User: The target is a fungal killer toxin Kp4 domain-containing protein: MRYSVLLVLAAGLLAEAATLDNCRGGLTYCGQGLLRKGNYYADIINSLSAAGQSTDQDHVNFSLFLCRGNDDVPFQRFCGAGRCVDGGAGRSDYCS
The starting binder is a nanobody: DVQLVESGGGLVQPGGSLRLSCAASGFIDSIYFLGWFRQAPGKEREFIGAIRIRLGDTFYAVSVKGRFTISRDNSKNTLYLQMNSLRPEDTAVYYCAALMAVPGPSGYFTYYWGQGTLVTVSS

Predicted starting complex, target first:
Amino acid sequence: MRYSVLLVLAAGLLAEAATLDNCRGGLTYCGQGLLRKGNYYADIINSLSAAGQSTDQDHVNFSLFLCRGNDDVPFQRFCGAGRCVDGGAGRSDYCS
Amino acid sequence: DVQLVESGGGLVQPGGSLRLSCAASGFIDSIYFLGWFRQAPGKEREFIGAIRIRLGDTFYAVSVKGRFTISRDNSKNTLYLQMNSLRPEDTAVYYCAALMAVPGPSGYFTYYWGQGTLVTVSS
Repeated sequence: MRYSVLLVLAAGLLAEAATLDNCRGGLTYCGQGLLRKGNYYADIINSLSAAGQSTDQDHVNFSLFLCRGNDDVPFQRFCGAGRCVDGGAGRSDYCS
Repeated sequence: DVQLVESGGGLVQPGGSLRLSCAASGFIDSIYFLGWFRQAPGKEREFIGAIRIRLGDTFYAVSVKGRFTISRDNSKNTLYLQMNSLRPEDTAVYYCAALMAVPGPSGYFTYYWGQGTLVTVSS
């Protein structure tokens, strides 16, 4: 029962943990970074499609997206396979 | 390390309906998104829709929104695509796809694909 209470809290935490950190408004992110940060896959796909871009694995991971502070991440450019670089904490990502 | 097998494709008249199935097996607990793509002759593979495994929410490409519905049977590890109000431009090979994180220093995400099932919408 004590661990059952913890499991209920953990189950609640697992549901809440599925809601991860939002991207910081005004920064540009690699798609792979957005995917690790939160559930941005839907937003990435919609942004690529709206921009007439491929939705293949390379475009999902290695494109730059502008964060508007929540789920709105407009496509900026495709960097090329493996060419999207994490700019570090508090800084925009960039193409190499 | 995940296997995806599509079924349910066939010939249908415009305005008709079809239901596709995707049976998932293997390392299915690590699937981030499970969804559908399609590829018409001479075109690139096009995203259709997906379900987020952890939360169960769905999203769709604009071209199919309101006509196609994704659902999942967790007890059978089966993803469904209900296609209604079918049009000739929906003719394509439909692929089930799983988005999974690749472990290791790359840190990127990859698709695992099924073999595809053909849907033909024609008079």
How does it sit on the target?

Advisor: With each chain numbered sequentially, binder F109 in CDR3 rests against target L35 and R36, Y108 against target N61 and F62, and Y111 among target Y41, D56 and Q57. Binder F33, F47, F59 and L99 cover a helical patch formed by target Y41, A42 and I45. Binder R52 meets target N39, and binder Y32 hydrogen-bonds to the target backbone at L35 and G38. Every structure and outcome here is a computed prediction, not a laboratory measurement. Each design is compared with the template, the best design so far.

User: Does F109->I hurt or help binding?

Advisor: It is predicted to hurt badly. The phenylalanine lies against target L35 and R36, with its backbone hydrogen-bonded to target N61. With isoleucine, no reliable binding arrangement emerges, suggesting that a shorter, branched side chain cannot replace the flat ring.

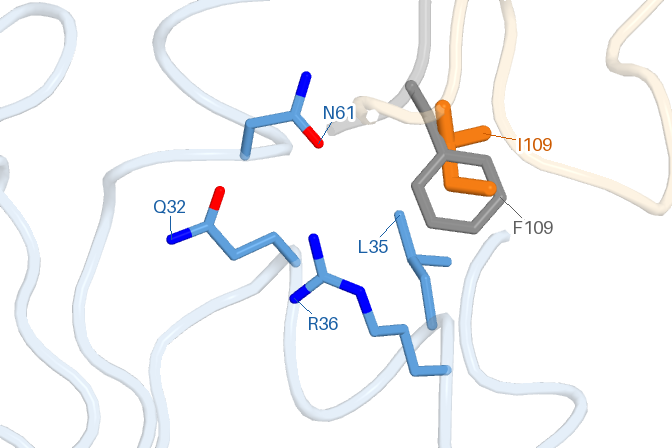
F109->I beside target Q32, L35, R36 and N61, with the old side chain gray, the new one orange and target residues blue. These views use one predicted model apiece and draw its polar contacts as dashes; the description keeps to bonds found in a majority of the models.

User: Would Y111->Q bind weaker than the template, or stronger?

Advisor: Weaker, the prediction says. Glutamine keeps hydrogen bonds to target Y41, T55 and Q57, but gives up the ring's packing against Y41 and D56. The binder shifts: its F59 leaves target Y41 and A42, while its F37 reaches target Y41 and I45. Hydrogen bonding alone seems insufficient here.

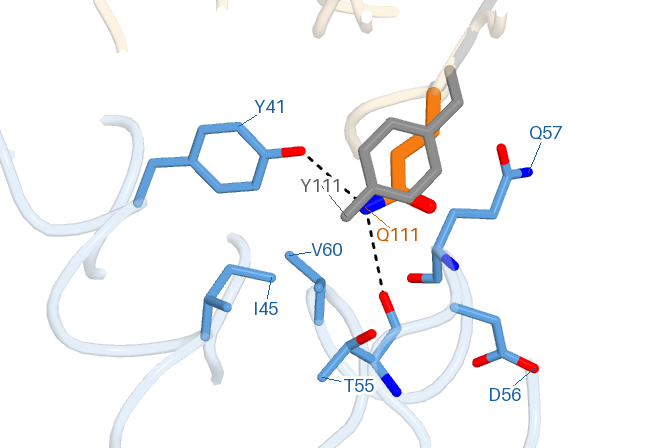
Y111->Q among target Y41, T55, D56 and Q57.

User: What does F33->Y/F109->Y do to binding?

Advisor: It strengthens predicted binding, and this design becomes the template. In CDR1, Y33 stays against target Y41 and adds a hydrogen bond to target N39. Binder Y109 loses packing against target R36 but bonds to the target L35 backbone, which binder Y32 releases. Adding hydroxyls while keeping the rings may suit these partly polar sites, though neither mutation can be credited alone.

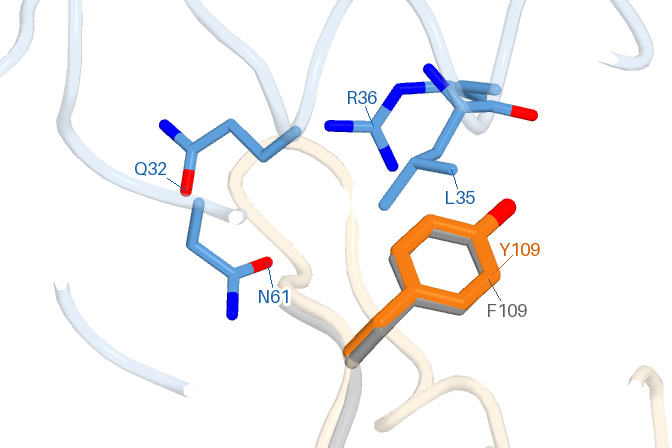
F109->Y beside target Q32, L35, R36 and N61.

User: What does F59->Y do to affinity?

Advisor: It lowers predicted affinity sharply. In CDR2, F59 spans target Y41, A42 and I45, whereas tyrosine touches only A42. Binder Y32 also loses a hydrogen bond to target N39. A hydroxyl is probably hard to accommodate on this largely nonpolar patch.

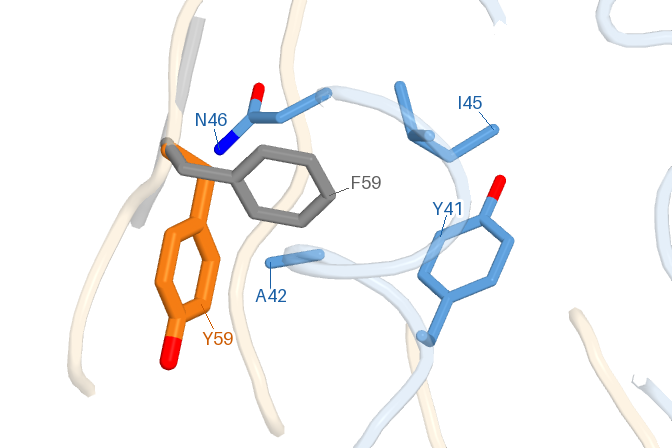
F59->Y near target Y41, A42, I45 and N46.

User: Hypothetically, would Y108->I/Y111->F make binding worse or better?

Advisor: Much worse, as modelled. In the template, binder Y108 leans on target N61 and F62, and the Y111 side chain hydrogen-bonds to target Y41 and the T55 backbone. The variant cannot be placed with confidence. The missing ring at 108, the missing hydroxyl at 111, or both could be responsible.

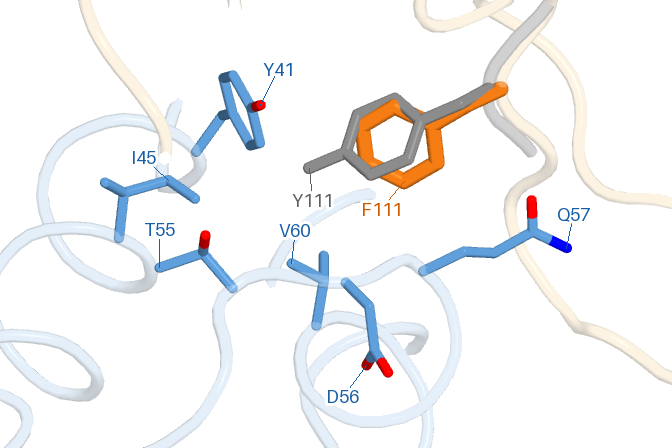
Y111->F overlaid on the template's pose, among target Y41, T55, D56 and Q57.

User: Is Y108->Q affinity-enhancing, affinity-reducing or neutral?

Advisor: Affinity-reducing, by prediction. Glutamine still touches target N61 and F62, but binder T110 loses its hydrogen bond to target Q57. The stiffer tyrosine may help hold this stretch of CDR3 in position.

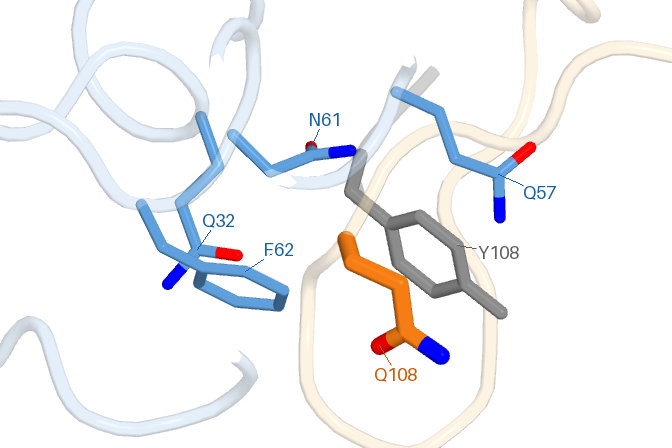
Y108->Q near target Q32, Q57, N61 and F62.

User: Say whether Y109->H hurts or helps.

Advisor: It is expected to hurt greatly. Tyrosine both rests on target L35 and bonds to its backbone, while histidine leaves the binder's placement uncertain. Its smaller, more polar ring probably lacks the reach and nonpolar surface to do both jobs.

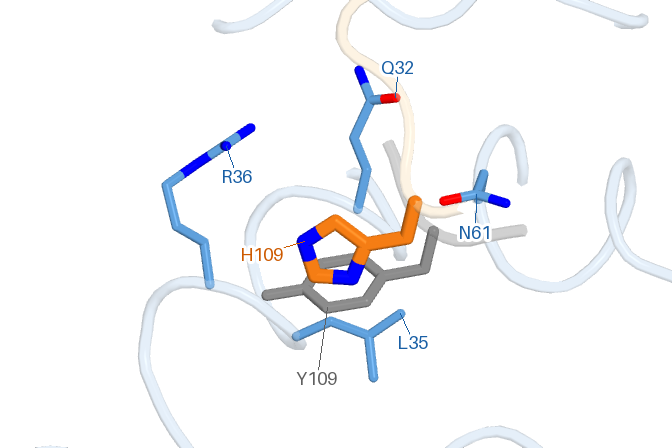
Y109->H overlaid on the template's pose, beside target Q32, L35, R36 and N61.

User: Would the binder with Y32->L bind weaker or stronger?

Advisor: Stronger, according to the prediction, so it becomes the template. This CDR1 tyrosine hydrogen-bonds to target N39 and the G38 backbone, whereas leucine has no consistent target contact. Meanwhile, binder Y109 gains packing against target Q32 and moves its hydrogen bond from the target L35 backbone to that of R36, and binder Y108 leaves target F62. Leucine's own contacts don't explain the gain; it may let Y109 settle more favorably.

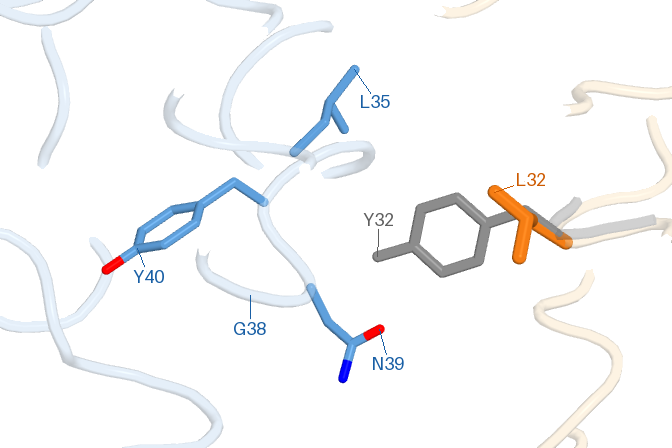
Y32->L near target L35, G38, N39 and Y40.

User: What does Y109->L do to binding?

Advisor: It greatly weakens modelled binding. Tyrosine now lies against target Q32 and L35 and bonds to the R36 backbone. Leucine offers neither ring nor hydroxyl and yields no dependable complex, so hydrophobicity alone appears inadequate.

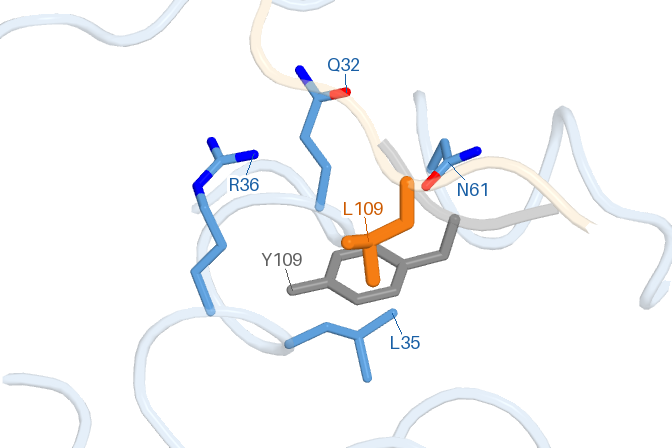
Y109->L beside target Q32, L35, R36 and N61.

User: How does Y109->F/Y111->Q affect affinity?

Advisor: It lowers computed affinity substantially. Binder F109 touches target Q32, L35 and R36 but cannot make the hydroxyl's bond to R36. Binder Q111 keeps the hydrogen bonds but loses packing against target Y41 and D56. Despite new contacts elsewhere, binder F59 also slips from target Y41 and I45. Y111->Q is unfavorable alone in the starting design, so it probably contributes, but the shares are unclear.

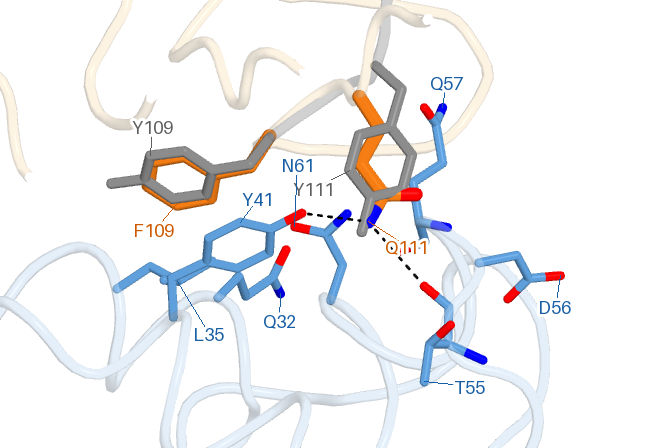
Y109->F/Y111->Q with target Q32, L35, Y41, D56 and Q57.

User: Would Y109->L/Y111->F make binding worse or better?

Advisor: Far worse, the prediction indicates, with no trustworthy placement. The mutations remove the hydroxyls that reach target R36 from position 109 and target Y41 and T55 from position 111. Y109->L alone already does comparable harm, so this says little about Y111->F.

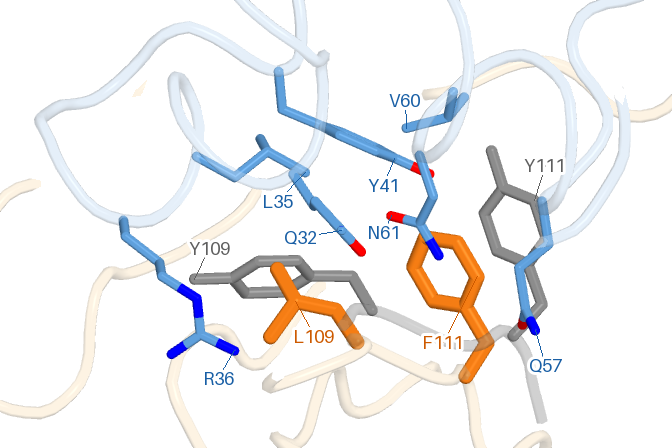
Y109->L/Y111->F with target L35, R36, Y41, Q57 and N61.

User: Classify Y33->L/R52->H as affinity-enhancing, affinity-reducing or neutral.

Advisor: Strongly affinity-reducing, as computed. In the template, binder Y33 sits against target Y41, while R52 in CDR2 lies along target N39 and hydrogen-bonds to it. The variant has no well-defined fit. Both replacements are shorter and may fall short of their partners, but their effects cannot be separated.

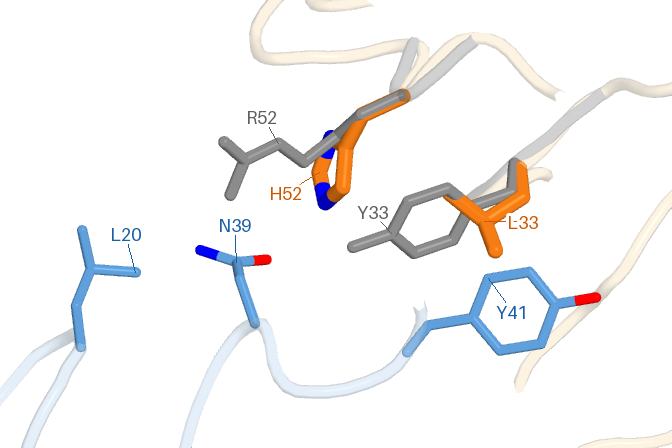
Y33->L/R52->H overlaid on the template's pose, near target L20, N39 and Y41.

User: Does Y109->L/Y111->N hurt or help?

Advisor: It hurts predicted binding severely, leaving the complex uncertain. The binder loses the ring facing target Q32 and L35 and the ring facing target Y41, D56 and Q57. Asparagine may be too short for the latter site, although Y109->L could account for the drop by itself.

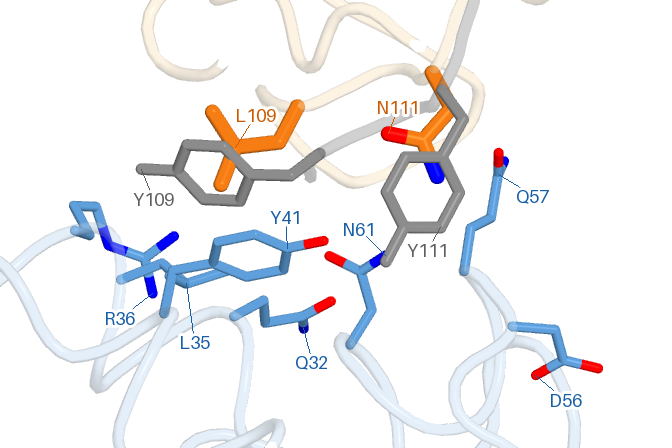
Y109->L/Y111->N overlaid on the template's pose, with target L35, R36, Y41, D56 and Q57.

User: Would R52->F bind weaker than the template, or stronger?

Advisor: It is expected to bind much more weakly. Phenylalanine still touches target N39 but cannot supply arginine's hydrogen bond. Binder Y109 also loses its packing against target Q32 and its bond to the target R36 backbone. The amide of target N39 seems to prefer a polar partner.

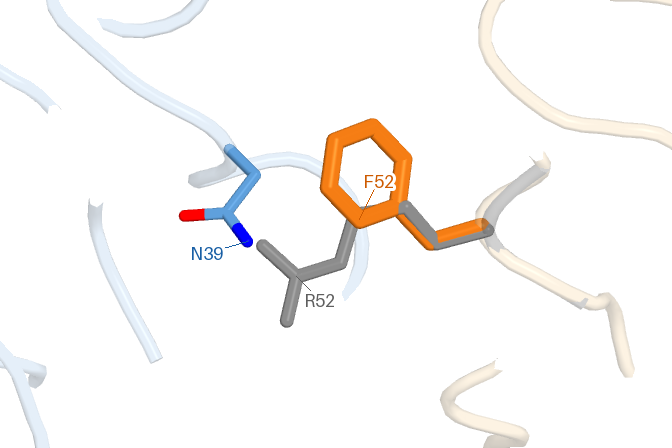
R52->F beside target N39, with the template overlaid on the new pose.

User: What does F59->N do to binding?

Advisor: It weakens predicted binding dramatically. Phenylalanine covers target Y41, A42 and I45, while the small, polar asparagine gives no convincing bound arrangement. Together with F59->Y, this suggests the patch needs a side chain that is both bulky and nonpolar.

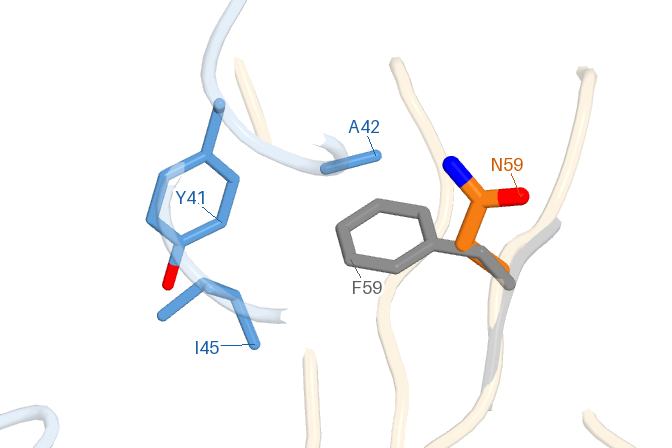
F59->N overlaid on the template's pose, near target Y41, A42 and I45.

User: What does R52->I do to affinity?

Advisor: It lowers expected affinity steeply, and the binder's position becomes unclear. Isoleucine has neither arginine's length nor its ability to hydrogen-bond to target N39. As with R52->F, the missing polar group is a plausible cause.

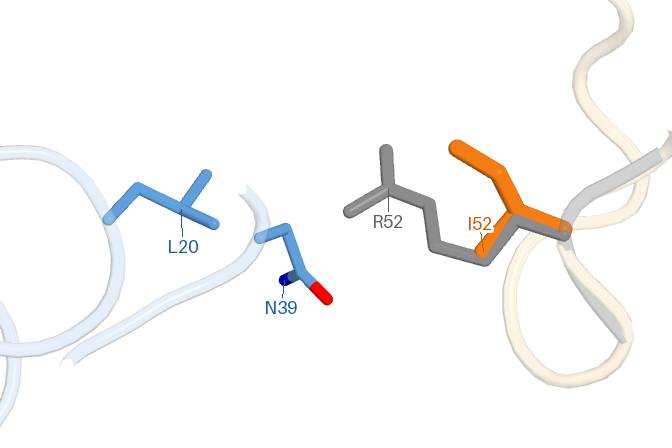
R52->I overlaid on the template's pose, near target L20 and N39.

User: Which design comes out best overall?

Advisor: The one carrying Y32->L/F33->Y/F109->Y, which has a confidently modelled interface and is predicted to bind far better than the start: DVQLVESGGGLVQPGGSLRLSCAASGFIDSILYLGWFRQAPGKEREFIGAIRIRLGDTFYAVSVKGRFTISRDNSKNTLYLQMNSLRPEDTAVYYCAALMAVPGPSGYYTYYWGQGTLVTVSS

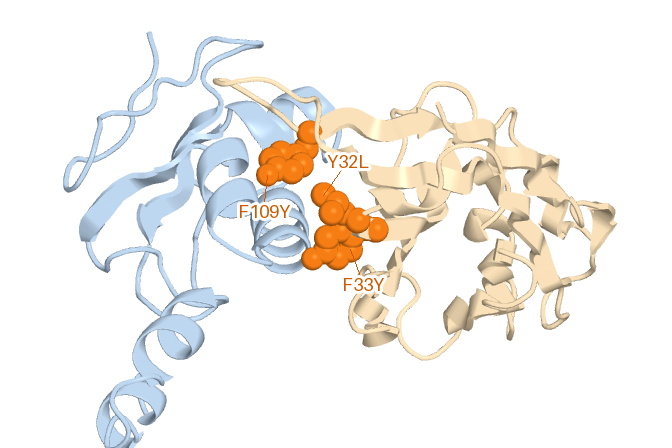
The whole final complex, with the target pale blue, the binder pale orange and the Y32->L/F33->Y/F109->Y side chains as orange spheres.

User: What does this target want from a binder?

Advisor: The predictions favor CDR3 tyrosines that combine packing with hydrogen bonding: Y109 at target Q32, L35 and R36, and Y111 at target Y41, T55, D56 and Q57. Supporting hydrogen bonds run from binder T110 to target Q57, and from the CDR3 backbone to target R36, N61 and Q57.

They also favor a nonpolar ring at binder 59 over target Y41, A42 and I45, alongside binder Y33, F47 and L99, and a long hydrogen-bond donor, R52, facing target N39. At binder 32, leucine fares better than tyrosine despite lacking a lasting contact.

They disfavor aliphatic residues or histidine at binder 109, glutamine at 108 or 111, polar groups at 59, and nonpolar replacements at 52. Even an added hydroxyl depends on its site: the pair at binder 33 and 109 improves predicted binding, while the same change at 59 sharply reduces it.